A protein surface that mixes acidic, basic and nonpolar side chains poses a double problem: a binder has to cover the greasy patches without leaving nearby charges stranded. The site here was such a surface, on an ArsR/SmtB family transcription factor from Marinitoga, and the binder was an antibody Fv. Nothing described here was measured; every structure and outcome is a prediction.

Target sequence: MKNLLYKWGDIIFEKDVEKLANVFSVLGSPIRIKILSLLLERPYCVNHISKSLNISQPLASQHLKSLKENGFVICERDAQRIRYKISSEEFKEFLNKLISEIKKLEVIK

Starting heavy and light variable domains: VH: EVQLQQSGAELVKPGASVKLSCTASGFTISKHSMHWVKQRPEQGLEWIGRIFPGSGYKKYDPKFQGKATITADTSSNSAYLQLSSLTSEDTAVYYCSRLSPDSDMAYWGQGTLVTVSA VL: DIQMTQSPSSLSASLGGKVTITCKASQDIYDELAWYQHKPGKGPRLLIHYADKLQPGIPSRFSGSGSGRDYSFSISNLEPEDIATYYCLQYLGGNTFGGGTKLEIK

Computed backbone of the complex, before any changes:
């Protein structure tokens, strides 16, 4: 048990468990994962996202709102256009790592 | 410091296949989209498709579906374009390009000439 | 999918002058448009992205404007080094280049 406490990143307090569960609940949408995967390339407007994923613009906006409210993406305004981007470089690196590791997990369907 | 080094010119026969390479230096290919562009003699630029090696996402122009196959190898930091069932219409210079932050195709290789001749 | 009509296909202008090139998309592309300069023997050079955003290191005599389906690119105070072929590129859905404009300077 001390080895888990020794690596601080491995210690999970009760508040962290609930935060983690909420994060995965938000990320547990195929559409939201696809949106985040597009945004790993660069910032995109909602019209680009809706066209790329072949979903309606209202549906894309709804998922982007959820991602933004939970701190995964932020908006950039450029005159009349709003583009969405991953909220931080740290989260961007986390997503890249997550995708890489999931591809290695053959036991998970 | 960012460089895209493309493979050398190819002389090929109709009906054959060819695989072109583009090796990146100064950056890690897995974090960027890689594009391929065709230019026939005295013609404009045509986008072929792209790959984002980090997620495996690919997209092709419909004209090149079935003709072109784009792949990447993160261990060699390289992207590839394979062209199948070559015809004289495939004679062109082929460029690879990288997406840069907030823009498309900001960095380009110098091109690879493919000549399809009987 | 998205068609790009670039005009004119060629033009000739005097040093120190101004030229304007247009691109029209078959549908709204929401400012997802770039302008490229292409010289023989070299890869294309990105000048402008998002319709009006000048790339770092590109002189301010290059400019872009437009919205919706209609976009323009201008070069003022023309210099001999501006001799090139210029292309627009839409990148909303796939990627589509315009047909190109050959610029000559007398």

Residues are numbered sequentially along each chain. Antibody residues are labelled heavy or light, and all others belong to the target. At the outset, the heavy chain met helical Leu40 and Glu41, the light chain met helical Asn47, His48 and Lys51 and the strand residues Asp78, Arg81 and Arg83, and both reached the loop residue Arg42.

## Mutant 1: heavy 52

Heavy Phe52 to Lys, in CDR-H2, was predicted to be strongly affinity-reducing. The phenylalanine had rested against Leu40 and Glu41, whereas the mutant could not be placed reliably on the target. Lysine might seem a natural partner for Glu41, but heavy Arg50 already paired with that acid, and a flexible, charged chain was probably a poor cover for Leu40.

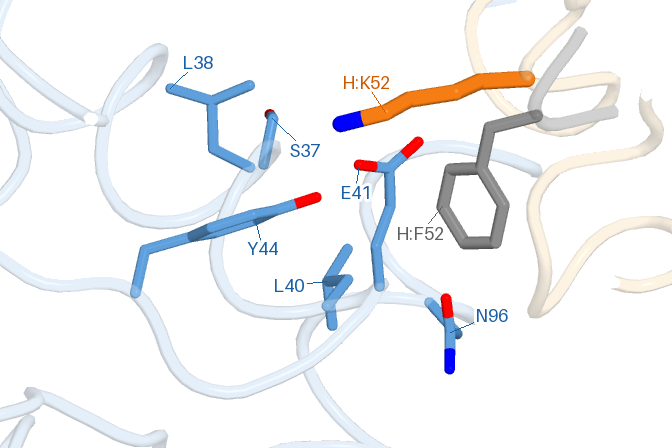
Heavy Phe52 to Lys, overlaid on the earlier pose near Leu40 and Glu41, with the old side chain gray, the new one orange and target residues blue. Dashes in these pictures mark polar contacts in a single prediction; the text follows the consensus of the predictions, so the two can differ.

## Mutant 2: heavy 50 and light 93

With heavy Arg50 to Tyr and light Gly93 to Thr, the modelled association deteriorated sharply. The CDR-H2 arginine had formed a salt bridge with Glu41, while the CDR-L3 glycine only grazed Lys51. No dependable pose emerged. Losing the charge pair was a plausible cause, although threonine could also have strained the loop.

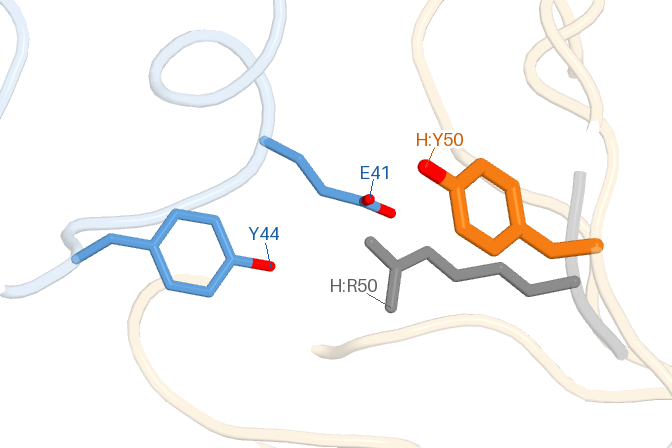
Heavy Arg50 to Tyr, with target Glu41 and Tyr44.

## Mutant 3: heavy 52 and 103

Heavy Phe52 to Tyr with heavy Ser103 to Thr gave what was probably a better binder in the model, and it became the current lead. Tyrosine kept the ring against Leu40 and Glu41 and added a hydrogen bond to Asn96. In CDR-H3, the threonine brushed Arg42 as lightly as the serine had. Heavy Ser55 also gained contacts with Ile99 and Lys103, and light Asp52 no longer sat near the like-charged Asp78. Neither mutation could be credited alone.

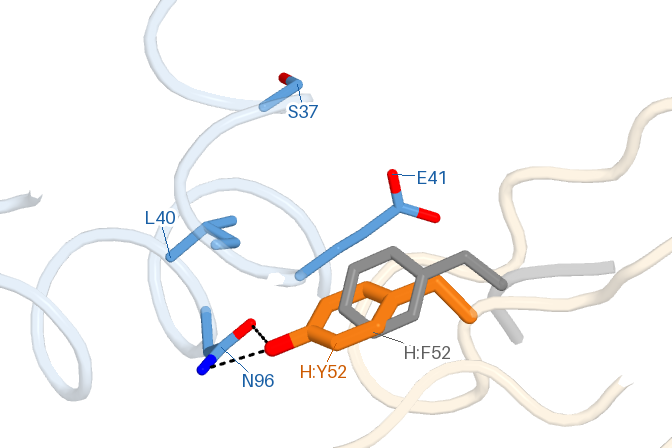
Heavy Phe52 to Tyr, with target Leu40, Glu41 and Asn96.

## Mutant 4: light 52 and 93

Light Asp52 to Tyr with light Gly93 to Lys was computed to be severely affinity-reducing. In the current lead, the CDR-L2 aspartate paired with Arg81 and the glycine lay just within reach of Lys51. The mutant's pose was unresolved, but removing an acid and adding a base may both have been unwelcome opposite these positive residues.

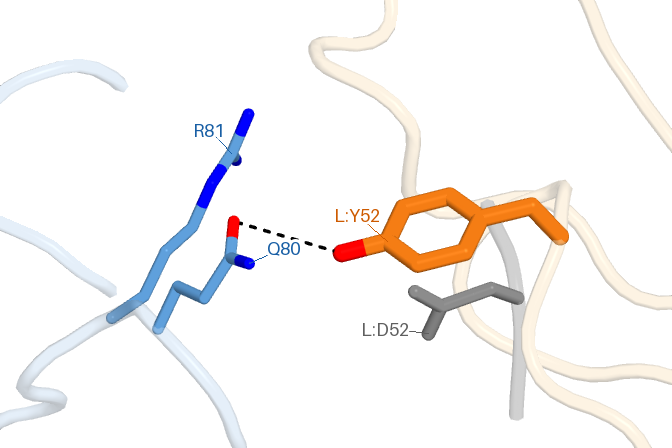
Light Asp52 to Tyr, with target Gln80 and Arg81.

## Mutant 5: heavy 103 and light 30

After heavy Thr103 to Gln and light Tyr30 to Leu, predicted association fell steeply. The threonine had hardly touched Arg42, and the CDR-L1 tyrosine had lain against Asn47. Leucine offers that amide no polar partner, and glutamine needs more room than threonine, but without a trustworthy pose the cause remained open.

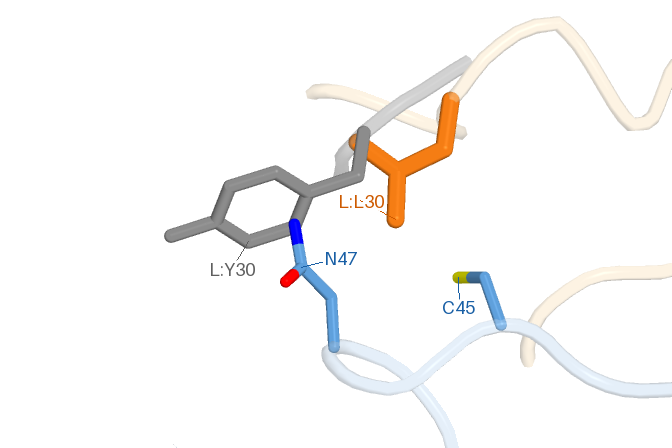
Light Tyr30 to Leu, with target Cys45 and Asn47.

## Mutant 6: heavy 50 and 56

Heavy Arg50 to Phe with heavy Gly56 to Phe made a much worse binder by prediction. The arginine's positive charge beside Glu41 was gone, and a bulky ring replaced a CDR-H2 glycine that had skimmed Lys103. Either could explain why no convincing complex was found.

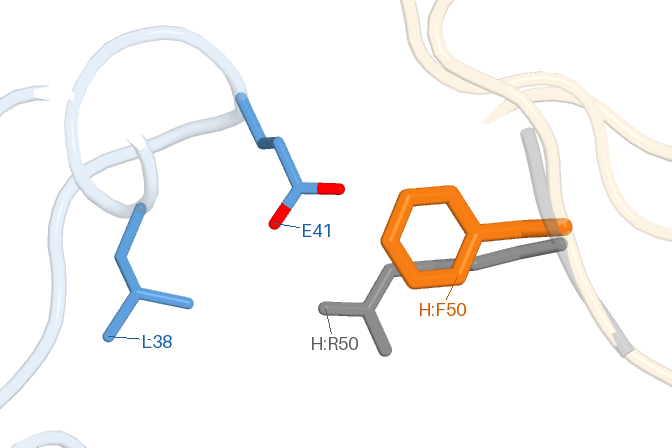
Heavy Arg50 to Phe, overlaid on the earlier pose near Leu38 and Glu41.

## Mutant 7: heavy 100 and light 92

Heavy Ser100 to Tyr with light Leu92 to Phe was predicted to be roughly affinity-neutral, and neither mutation was carried forward. The CDR-H3 tyrosine packed against Arg42, which serine had scarcely reached. In CDR-L3, phenylalanine preserved the leucine's packing on Asn47, His48 and Lys51 and its backbone hydrogen bond to His48. Light Tyr50 and light Asp52 lost their polar links to Arg81, so gains and losses may have cancelled.

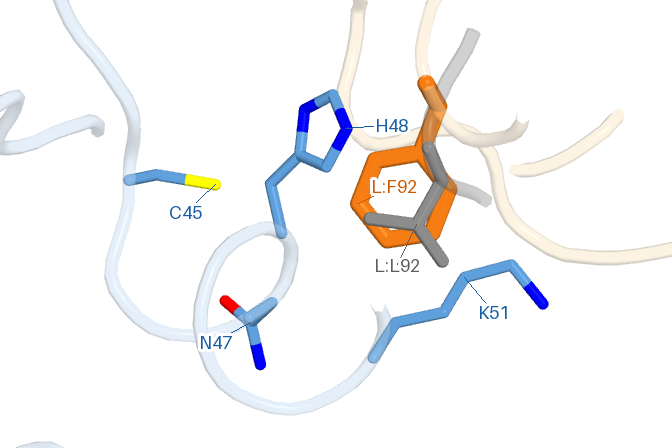
Light Leu92 to Phe, with target Asn47, His48 and Lys51.

## Mutant 8: heavy 50 and 54

With heavy Arg50 to Tyr and heavy Gly54 to Ala, computed association was far poorer. The glycine had made glancing contact with Asn96 and Ser100, perhaps leaving little room for a methyl group, though the mutant's placement was uncertain. Replacing heavy Arg50 had now gone badly alongside three different mutations, which suggested, without proving, that its bridge to Glu41 mattered.

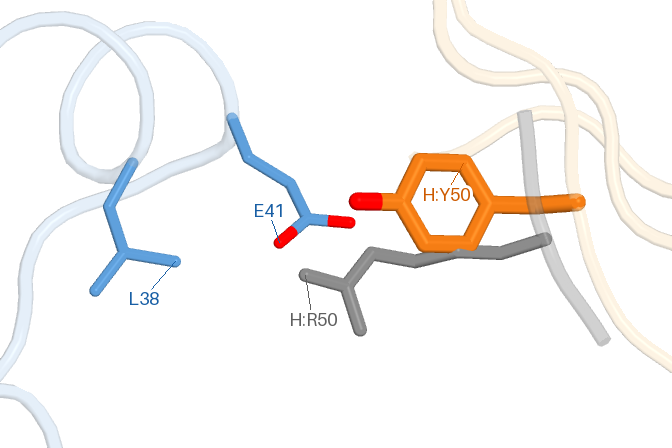
Heavy Arg50 to Tyr, with target Leu38 and Glu41.

## Mutant 9: light 50 and 92

Light Tyr50 to Ile with light Leu92 to Arg yielded a design expected to bind far more weakly. The CDR-L2 tyrosine had packed on Arg83 and bonded to Arg81 through its backbone, while the leucine covered Asn47, His48 and Lys51. No credible pose remained. Isoleucine lacks a flat face to lay against Arg83, and the new arginine may have been repelled by Lys51.

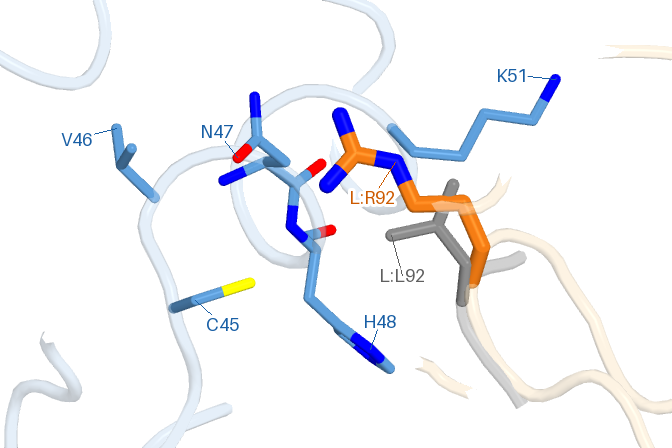
Light Leu92 to Arg, overlaid on the earlier pose near Asn47, His48 and Lys51.

## Mutant 10: light 53 and 92

Light Lys53 to Thr with light Leu92 to Phe was modelled as heavily affinity-reducing. The CDR-L2 lysine had bridged to Asp78, although it also sat near the like-charged Arg81. Because the same phenylalanine had been tolerated in mutant 7, suspicion fell on the threonine or on the combination. The pose was too uncertain to reveal a mechanism.

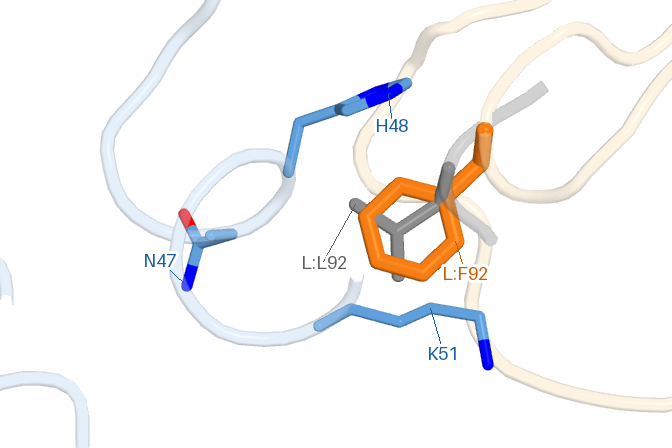
Light Leu92 to Phe, with target Asn47, His48 and Lys51.

## Mutant 11: heavy 52

With heavy Tyr52 to Ile, the predicted association seemed to hold, and the current lead kept its tyrosine. Isoleucine still packed on Glu41 but gave up the contact with Leu40 and the hydrogen bond to Asn96. Neither therefore looked essential. Taken with the lysine result, this suggested that the position mainly needed uncharged bulk.

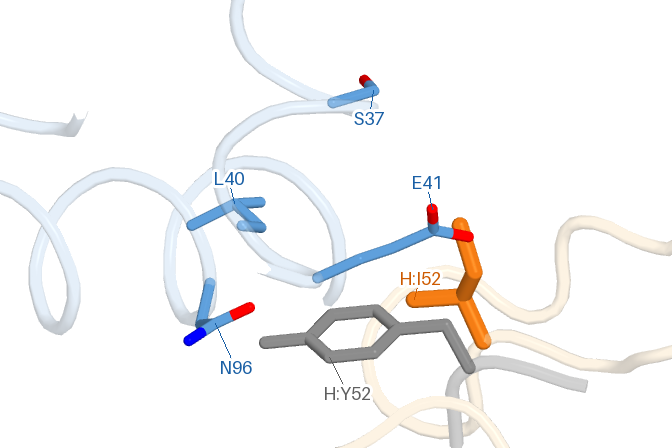
Heavy Tyr52 to Ile, with target Leu40, Glu41 and Asn96.

## Mutant 12: heavy 99 and light 30

Heavy Leu99 to Thr with light Tyr30 to Asp produced a probably better binder, as computed, and both mutations entered the current lead. The CDR-H3 leucine had packed on Glu41 and Arg42, whereas threonine only grazed Glu41. Aspartate exchanged the tyrosine's packing on Asn47 for faint contact with Asn47 and Arg81. The salt bridges of light Asp52 and light Lys53 also disappeared, so the contacts did not explain the gain. An extra acid may have suited the basic surroundings, but its effect was not isolated.

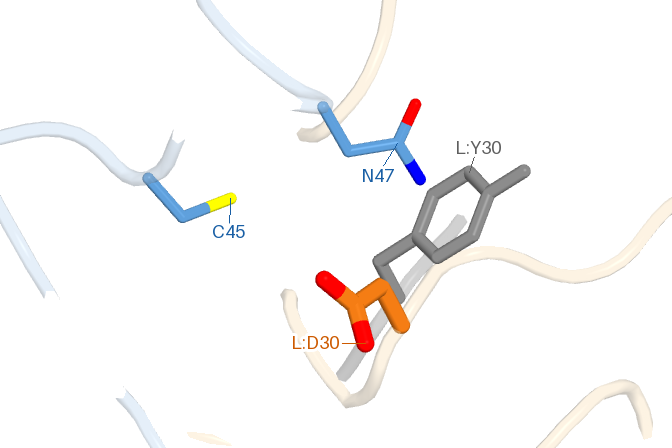
Light Tyr30 to Asp, with target Cys45 and Asn47.

## Mutant 13: heavy 54

Heavy Gly54 to Asp was predicted to be strongly affinity-reducing. The glycine had just touched Asn96. The aspartate made a backbone hydrogen bond to Lys103, and light Lys53 regained its bridge to Asp78. However, heavy Tyr52 came off Leu40, heavy Ser55 came off Ile99, and heavy Pro101 lost a backbone bond to Arg83. Adding a side chain here apparently displaced CDR-H2, a reading also consistent with the alanine in mutant 8.

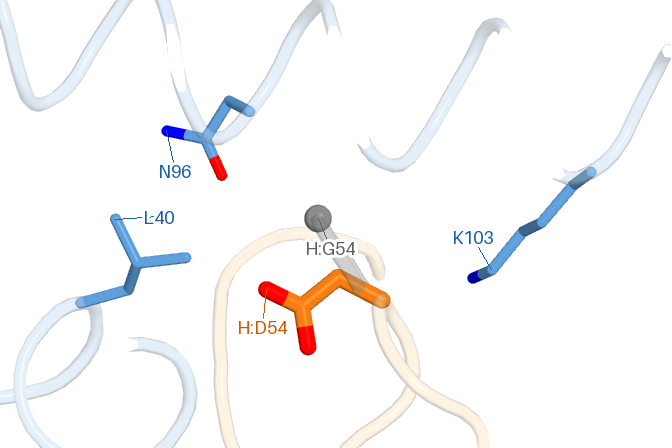
Heavy Gly54 to Asp, with target Leu40, Asn96 and Lys103.

## Mutant 14: light 92

With light Leu92 to Phe alone, the modelled association improved, and this mutant became the current lead. The ring retained the leucine's contacts with Asn47, His48 and Lys51, perhaps covering them more fully. Heavy Tyr52 gained packing on Asn96 and heavy Pro101 on Pro43, while light Tyr91 lost a backbone bond to His48. The mutation's earlier appearances had evidently masked its value, through either the accompanying changes or the different background.

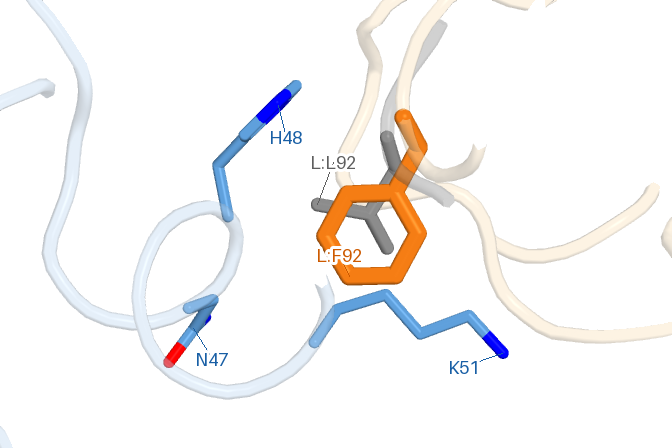
Light Leu92 to Phe, with target Asn47, His48 and Lys51.

## Mutant 15: light 92

Light Phe92 to Tyr was probably a worse binder by prediction, and the phenylalanine stayed. Tyrosine maintained packing on Asn47 and Lys51 and the backbone bond to His48, but no longer packed against that histidine. Its hydroxyl gained no hydrogen bond and may have nudged the ring out of position.

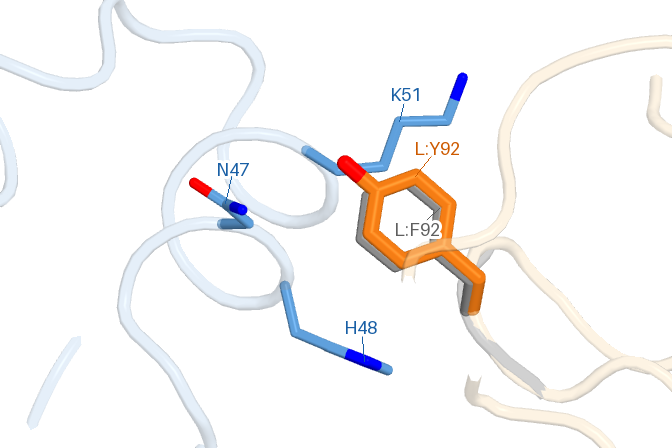
Light Phe92 to Tyr, with target Asn47, His48 and Lys51.

## What the target favors

The best design overall was mutant 14, which carried heavy Phe52 to Tyr, heavy Leu99 to Thr, heavy Ser103 to Thr, light Tyr30 to Asp and light Leu92 to Phe. It was predicted to bind far better than the starting antibody, in a confidently modelled pose.

Its sequences: VH: EVQLQQSGAELVKPGASVKLSCTASGFTISKHSMHWVKQRPEQGLEWIGRIYPGSGYKKYDPKFQGKATITADTSSNSAYLQLSSLTSEDTAVYYCSRTSPDTDMAYWGQGTLVTVSA VL: DIQMTQSPSSLSASLGGKVTITCKASQDIDDELAWYQHKPGKGPRLLIHYADKLQPGIPSRFSGSGSGRDYSFSISNLEPEDIATYYCLQYFGGNTFGGGTKLEIK

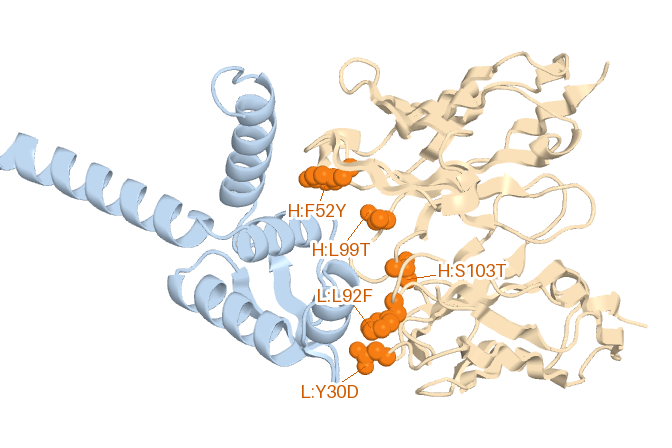
The whole final complex, with the target pale blue, the binder pale orange and side chains that differ from the start shown as orange spheres.

The predictions favored polar partners for the target's charges. Heavy Arg50 and heavy Ser33 held Glu41, and heavy Asp104 and light Glu32 paired with Arg42. Light Asp31 bridged to Arg81, heavy Asp102 bridged to Arg83, and light Asp30 hydrogen-bonded to Asn47. Most of these roles rested on modelled contacts rather than individual mutations.

For packing, the predictions favored a sizeable uncharged residue at heavy 52 beside Leu40 and Glu41, and phenylalanine over leucine or tyrosine at light 92 against Asn47, His48 and Lys51. The rings of light Tyr50 and light Tyr91 lay against the target's arginines, and glycine was preferred at heavy 54.

The clearest changes to avoid were lysine at heavy 52, aspartate at heavy 54 and tyrosine at light 92. On the weaker evidence of paired mutations, the predictions also argued against replacing heavy Arg50, light Tyr50 or light Lys53, and against adding positive charge opposite Lys51.